Designing a minibinder for a Mur ligase C-terminal domain-containing protein

The target is a Mur ligase C-terminal domain-containing protein from Actinomycetota.

Target sequence: MGNFLAAYAMATKLGVDGKIAAGAVADFAGVNRRFELRGNDGGATFVDDYAHLPAEIAAVLRGVRAEGKQWKRVIAVFQPNRFHRMAVMSDTYRDAFVDADVVVVTDIYASGTERIEGVTGRLVVDAVRAAHPTARVEWREHRSDLVDFVARECGDGDLCISMGCGDIETFPDEVVARRRELSRGD

Starting binder: HLTEEELEELVEEALDLIAEYTYLMLQLIREEMAGNEKEQKKVKKKIRKVEKKFDKTIKKIRKDLQ

A model of the two together, with the target as the first chain:
């Protein structure tokens, strides 16, 4: 069965049905969790947003860049959602992150869907790299590796924005905790 | 009901409002960190205007989809 949202993502990427596009935007509008400050540490700012479809991600990142380079870097962390959705839609993400300096993708949050052989968050990584060969795109499949990578990568002046509708919401808290562990080390 | 062009314009407006909301929220974060109460209030007013416009835009979209 084709999911209306999956058909929307394919249609908007290919410039097709405006009603499908409208439905997805209307569904996004019904969510309360949008753009939340989750922490500040060592000059880095950590924000979480519910954006998880390509047009939403692009709009959020465009807003981050609206007045030029207010941030030293923008680090976008993305958790894809649902295996079936990514099987159909992963290529539609190829241009979603153009306003970020570093894109970090983690594995798919199942949201109750069953794993599909060959379908991982790497499909999004591959789509972005193919469309933007010079873009910095990082793959960190496991949450502990994702947290450790971002904790070490983010520094003074950086904005880290995590995006997704799964459990990525708690990721910024984990990163700040890890950064504090690292700063206590020798 | 809305034409295809009219619906596309509403969708683009909604996406632009998401971008504007994001920008304003980042401004609010900066004013809160600086402790500038007057600027915080000005930014919050702008955010409420964007939220109202976004809700209106979405209402038009939802009505057309019914």
């Amino acid at each position: 069965m084709g999911n209306f949202l999956a058909a929307y993502a394919m249609a908007t990427k290919l410039g097709v049905d405006g009603k499908i596009a409208a439905g997805a935007v209307a569904d996004f509008a019904g969510v309360n969790r949008r753009f939340e400050l989750r922490g500040n540490d060592g000059g880095a700012t950590f924000v979480d947003d519910y954006a998880h479809l390509p047009a939403e991600i692009a709009a959020v990142l465009r807003g981050v860049r609206a007045e030029g380079k207010q941030w030293k870097r923008v680090i976008a962390v993305f958790q894809p959602n649902r295996f079936h959705r990514m099987a159909v839609m992963s290529d539609t993400y190829r241009d979603a992150f153009v306003d970020a300096d570093v894109v970090v993708v983690t594995d798919i949050y199942a949201s109750g869907t069953e794993r599909i052989e060959g379908v991982t968050g790497r499909l999004v990584v591959d789509a972005v790299r193919a469309a933007h060969p010079t873009a910095r795109v990082e793959w960190r499949e496991h949450r502990s590796d994702l947290v450790d990578f971002v904790a070490r990568e983010c520094g003074d002046g950086d904005l880290c924005i995590s995006m997704g509708c799964g459990d990525i919401e708690t990721f910024p808290d984990e990163v700040v905790a890890r950064r504090r562990e690292l700063s206590r080390g020798d | 009901h809305l034409t295809e062009e009219e619906l596309e314009e509403l969708v683009e407006e909604a996406l632009d409002l998401i971008a504007e909301y994001t920008y304003l929220m980042l401004q609010l974060i900066r004013e809160e960190m600086a402790g500038n109460e007057k600027e915080q209030k000005k930014v919050k007013k702008k955010i409420r205007k964007v939220e109202k416009k976004f809700d209106k835009t979405i209402k038009k979209i939802r009505k057309d989809l019914q």

Every structure and effect on binding described here comes from computation, not experiment.

1. What do D16E and I29L do to the starting binder? The predicted effect is negative. Binder D16 forms a salt bridge with target R62, which the longer E16 only grazes, while L29 touches target L37 just as I29 does. The lost bridge may be the cost, though the changes are not tested separately. The starting binder remains the working design.

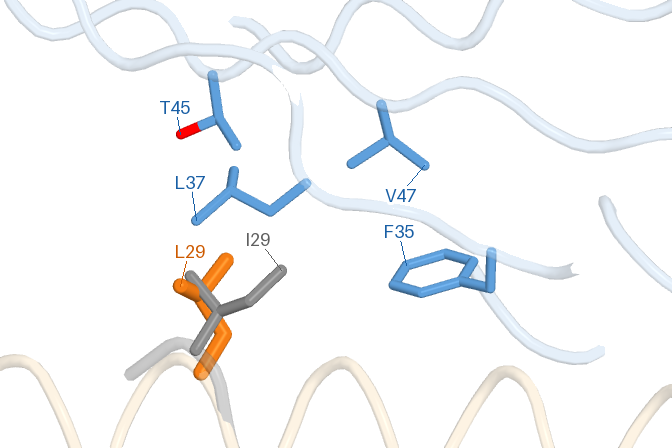
Binder change I29L near target F35, L37, T45 and V47, with the old side chain gray, the new one orange and target residues blue. Here and below, any dashes link polar atoms that lie close in one sampled model; a bond that most other predictions lack is treated as absent in the text.

2. How does the binder fare with L15M and L26F? They are predicted to destabilize the complex severely, and no reliable pose emerges. In the working design, L15 rests against target A55 and A59, and L26 nestles among target F35, V64, W71 and L159. Either site may depend on leucine's shape. Both leucines stay.

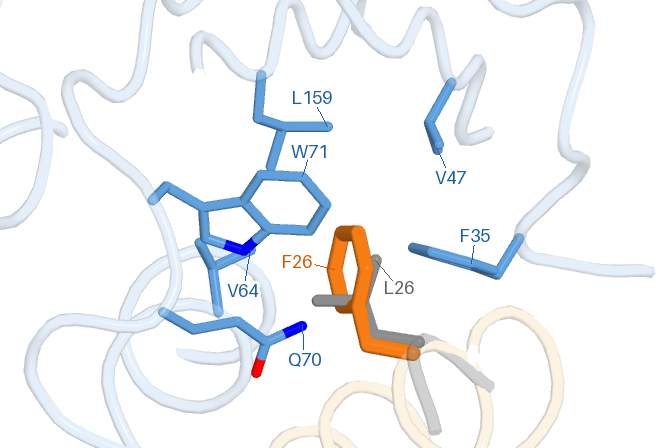
Binder change L26F, with target F35, V64, W71 and L159 among its neighbors.

3. What follows from Y21R and D64G? Predicted binding is improved. Binder Y21 only brushes target R34 and F35, whereas R21 hydrogen-bonds to the backbone of target R34. That bond may outweigh the salt bridge to target K19 that disappears with binder D64. Both changes enter the working design.

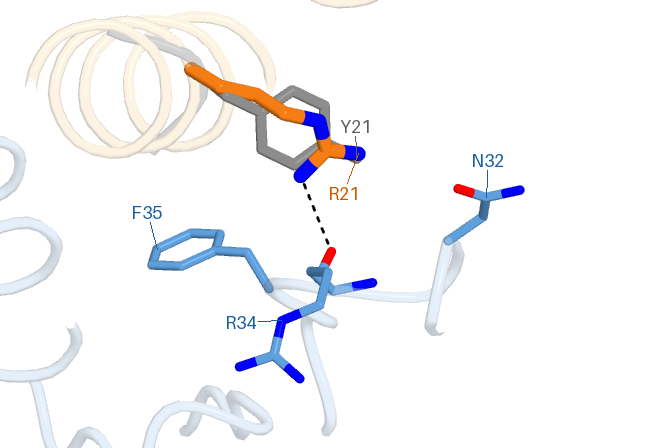
Binder change Y21R beside target N32, R34 and F35.

4. What is the effect of I29E with L65M? The pair is expected to reduce affinity sharply, and the binder cannot be placed with confidence. Binder I29 lies against target L37, a greasy partner ill suited to a charged glutamate. Replacing binder L65, which touches target A22, could also contribute. Neither change is kept.

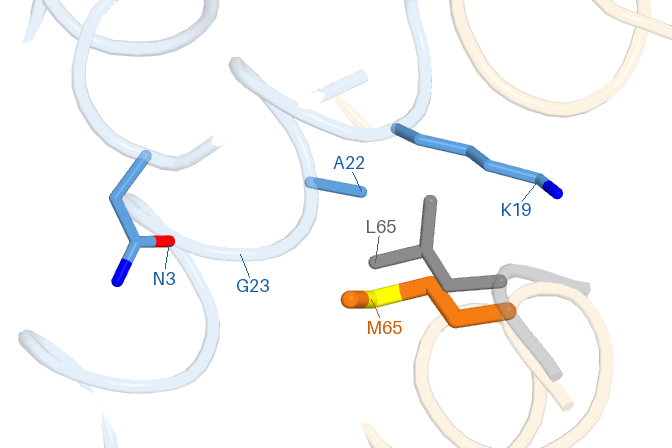
Binder change L65M near target N3, K19, A22 and G23.

5. How do I29R and Q66L affect the complex? The predicted effect is strongly negative, again without a trustworthy pose. Binder Q66 has no lasting target contact to lose, so suspicion falls on position 29. Together with trial 4, this suggests that a charge of either sign is unwelcome beside target L37. The working design stands.

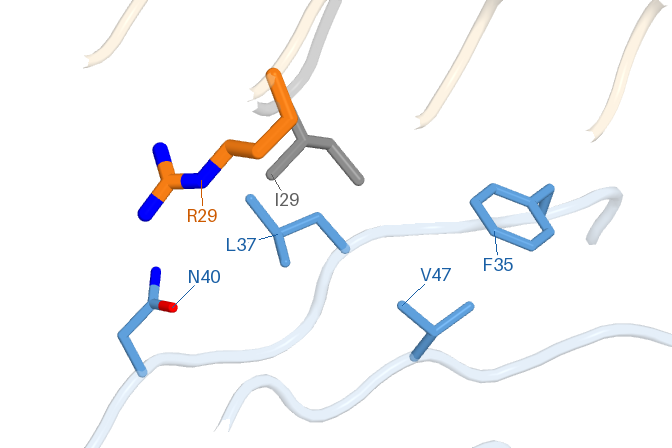
Binder change I29R near target F35, L37, N40 and V47.

6. What happens with E4Y and R21A? Predicted binding is greatly reduced, and the pose becomes uncertain. Binder E4 makes no regular contact, but R21 supplies the hydrogen bond to the backbone of target R34, which alanine's side chain cannot form. That loss is a plausible cause, although the new tyrosine may share the blame. Both changes are dropped.

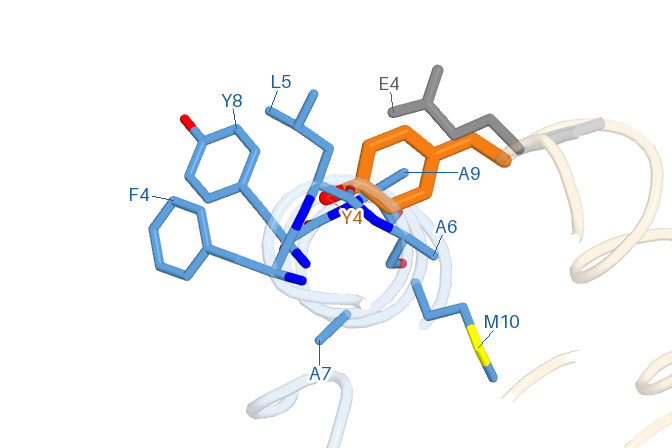
Binder change E4Y near target residues F4 through M10, with the variant laid onto the earlier design's pose.

7. What comes of M25N and M33F? Together they are predicted to stabilize the complex. Binder N25 keeps methionine's contact with target F35, and F33 settles against target N40, which M33 hardly reaches. The broad ring may cover this strand residue better. The working design takes both changes.

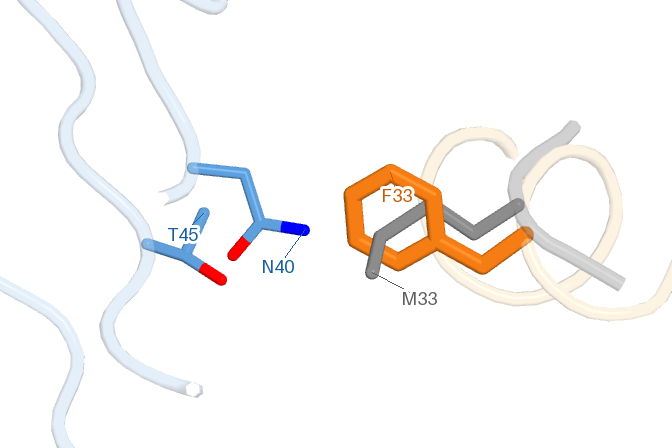
Binder change M33F beside target N40 and T45.

8. Where do A14E and L26I leave the design? They are expected to reduce affinity substantially. Binder I26 still meets target F35 and V64 but loses W71 and L159, suggesting that a side chain branched near the backbone fills this hollow poorly. Binder A14 skims target V25, while E14 brings a charge to the edge of target F28. Contacts also fall away at binder L7, V11 and I58. The pair is set aside.

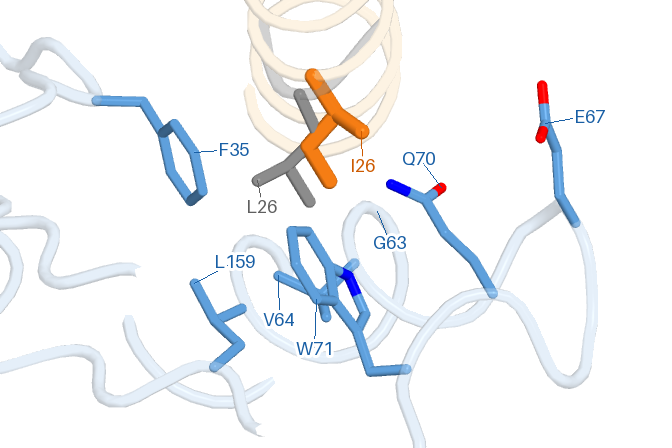
Binder change L26I, with target F35, V64, W71 and L159 among the surrounding residues.

9. How does the complex respond to L15V and Y23F? The predicted effect is large and negative. The shorter V15 leaves target A55 and A59 and touches target F4 instead. Binder F23 retains tyrosine's contacts with target A66 and E67 but loses G63. Either change could be responsible, though trial 2 also hints that leucine suits position 15. The working design is unaltered.

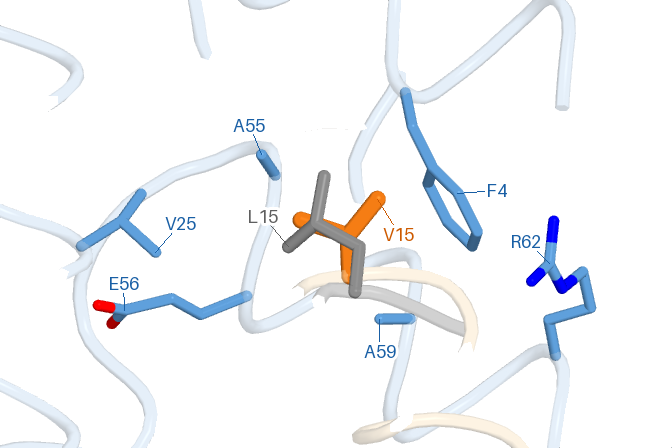
Binder change L15V near target F4, V25, A55, E56, A59 and R62.

10. What do Y23S and R62K bring? They are expected to enhance affinity. Like tyrosine, binder S23 touches target G63 and E67, but it also hydrogen-bonds to the backbone of target A66 and E67. A small hydroxyl-bearing side chain may suit this close approach to the target helix. Binder K62 merely rests on target A26, where arginine made a backbone hydrogen bond. Both changes are carried forward.

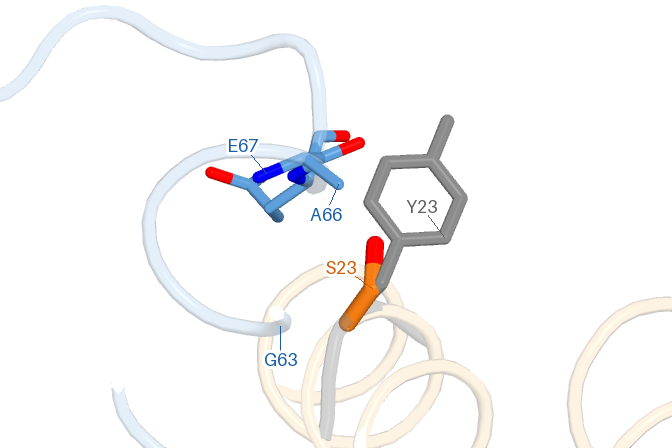
Binder change Y23S beside target G63, A66 and E67.

11. What results from R30M and I61A? Predicted binding is essentially unchanged. Binder position 30 trades a salt bridge with target E67 for contact with target K69, and A61 loses isoleucine's hold on target A22. The pose shifts, and binder F54, I58 and K62 lose contacts too. The contacts do not explain why this costs so little. Neither change is adopted.

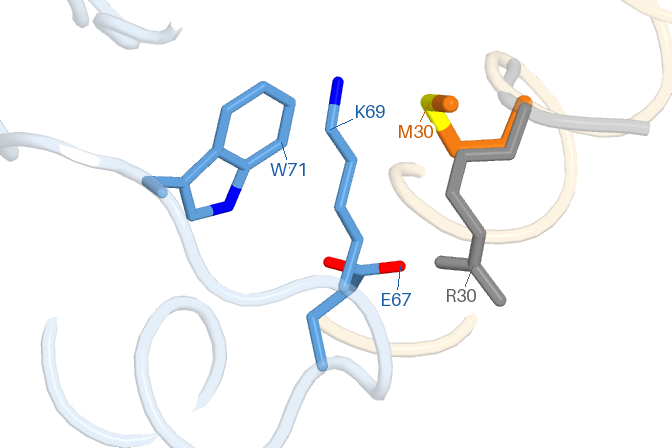
Binder change R30M near target E67, K69 and W71.

12. How does the design fare with E12Q and F54Y? The predicted effect is positive. Binder E12 has no consistent partner, whereas Q12 lies against target K13. Binder F54 touches target A29, while Y54 meets target R33, whose polar side chain may suit a ring bearing a hydroxyl. Binder I18 also gains contact with target V60. Both changes join the working design, with no way to divide the credit.

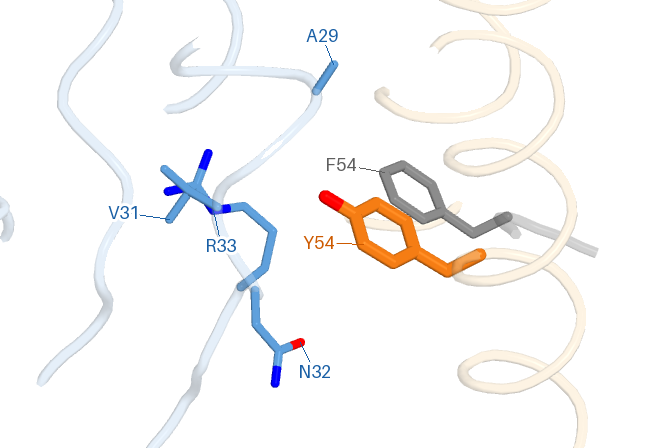
Binder change F54Y near target A29, V31, N32 and R33.

13. What is the outcome of E9A and V43T? The predicted effect is neutral. Neither binder position makes lasting contact with the target before or after, which probably explains why removing a charge and adding a hydroxyl matter so little. The working design stays as it is.

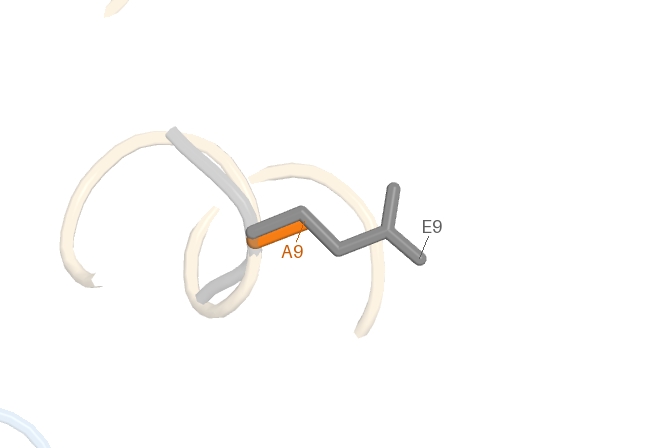
Binder change E9A, with no target residue close enough to be drawn.

14. What do L7F and Q12K do? Expected affinity stays about the same. Binder F7 keeps leucine's contact with target A6 and adds L5, while K12 loses glutamine's contact with target K13, perhaps through repulsion of like charges. The gain and loss may cancel, or both may be minor. The changes are not retained.

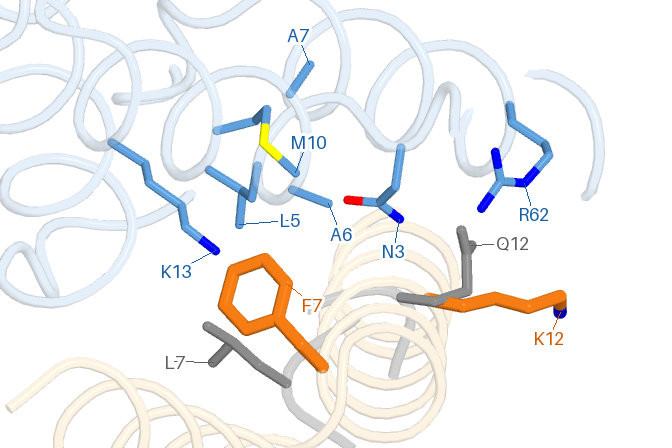
Binder changes L7F and Q12K, with target L5, A6 and K13 among the residues drawn.

15. What follows from E8I and N25M? Predicted binding is about level with the working design. Binder I8 touches target G18 where glutamate touched A9, and binder V11 exchanges target K13 for V25. Restoring methionine at binder position 25 preserves the contact with target F35, which suggests, without proving, that M33F mattered more in trial 7. Neither change is kept.

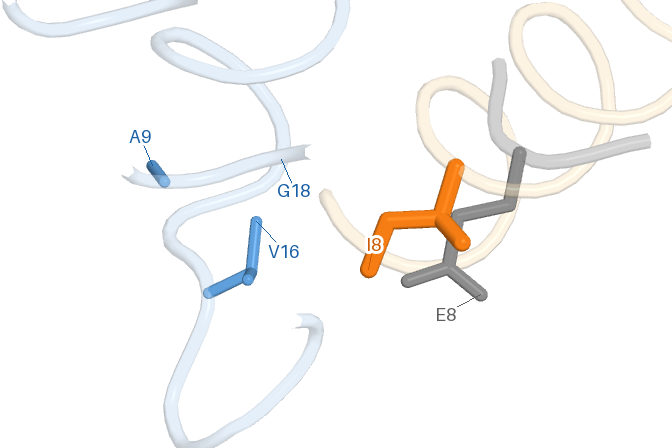
Binder change E8I near target A9, V16 and G18.

The best design overall is the one from trial 12, which carries E12Q, Y21R, Y23S, M25N, M33F, F54Y, R62K and D64G. Its predicted binding is greatly improved over the start, and its interface is modelled with confidence.

Final binder: HLTEEELEELVQEALDLIAERTSLNLQLIREEFAGNEKEQKKVKKKIRKVEKKYDKTIKKIKKGLQ

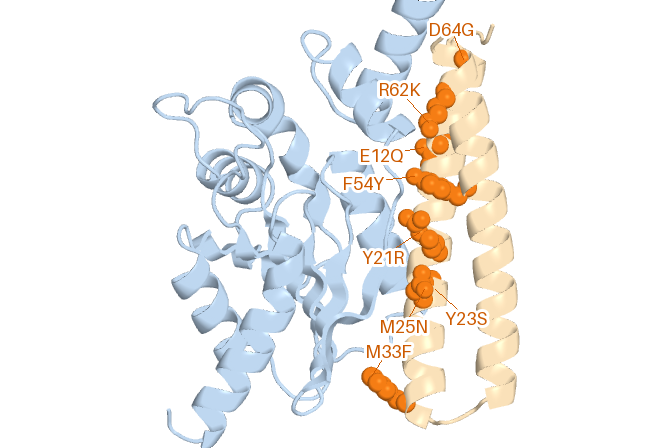
The whole final complex, with the target pale blue, the binder pale orange and side chains that differ from the start as orange spheres.

The predictions favor a binder whose first helix lays nonpolar side chains along the target's greasy surface. In the final model, binder L15 meets target F28, A55 and A59, while binder I18 and T22 cover target A59, V60, G63 and V64. Binder L26 reaches target F35, V64 and L159, and binder I29 lies on target F35 and L37. Leucine is preferred at 15 and 26, isoleucine at 29, and an aromatic ring at 33 against target N40.

Around this core, the models favor polar partners: aspartate at binder position 16 for target R62, arginine at 21 for the target backbone around R33 and R34, and a small serine at 23 beside target G63. The second helix adds binder Y54 against target R33, with binder I58 and K62 on target A29. Binder positions 7, 8, 9, 25, 30, 43 and 61 appear more tolerant.

Because every trial pairs changes, these preferences remain inferences. The predictions argue against reshaping either core leucine, placing a charge at binder position 29, trimming binder R21 to alanine or lengthening binder D16.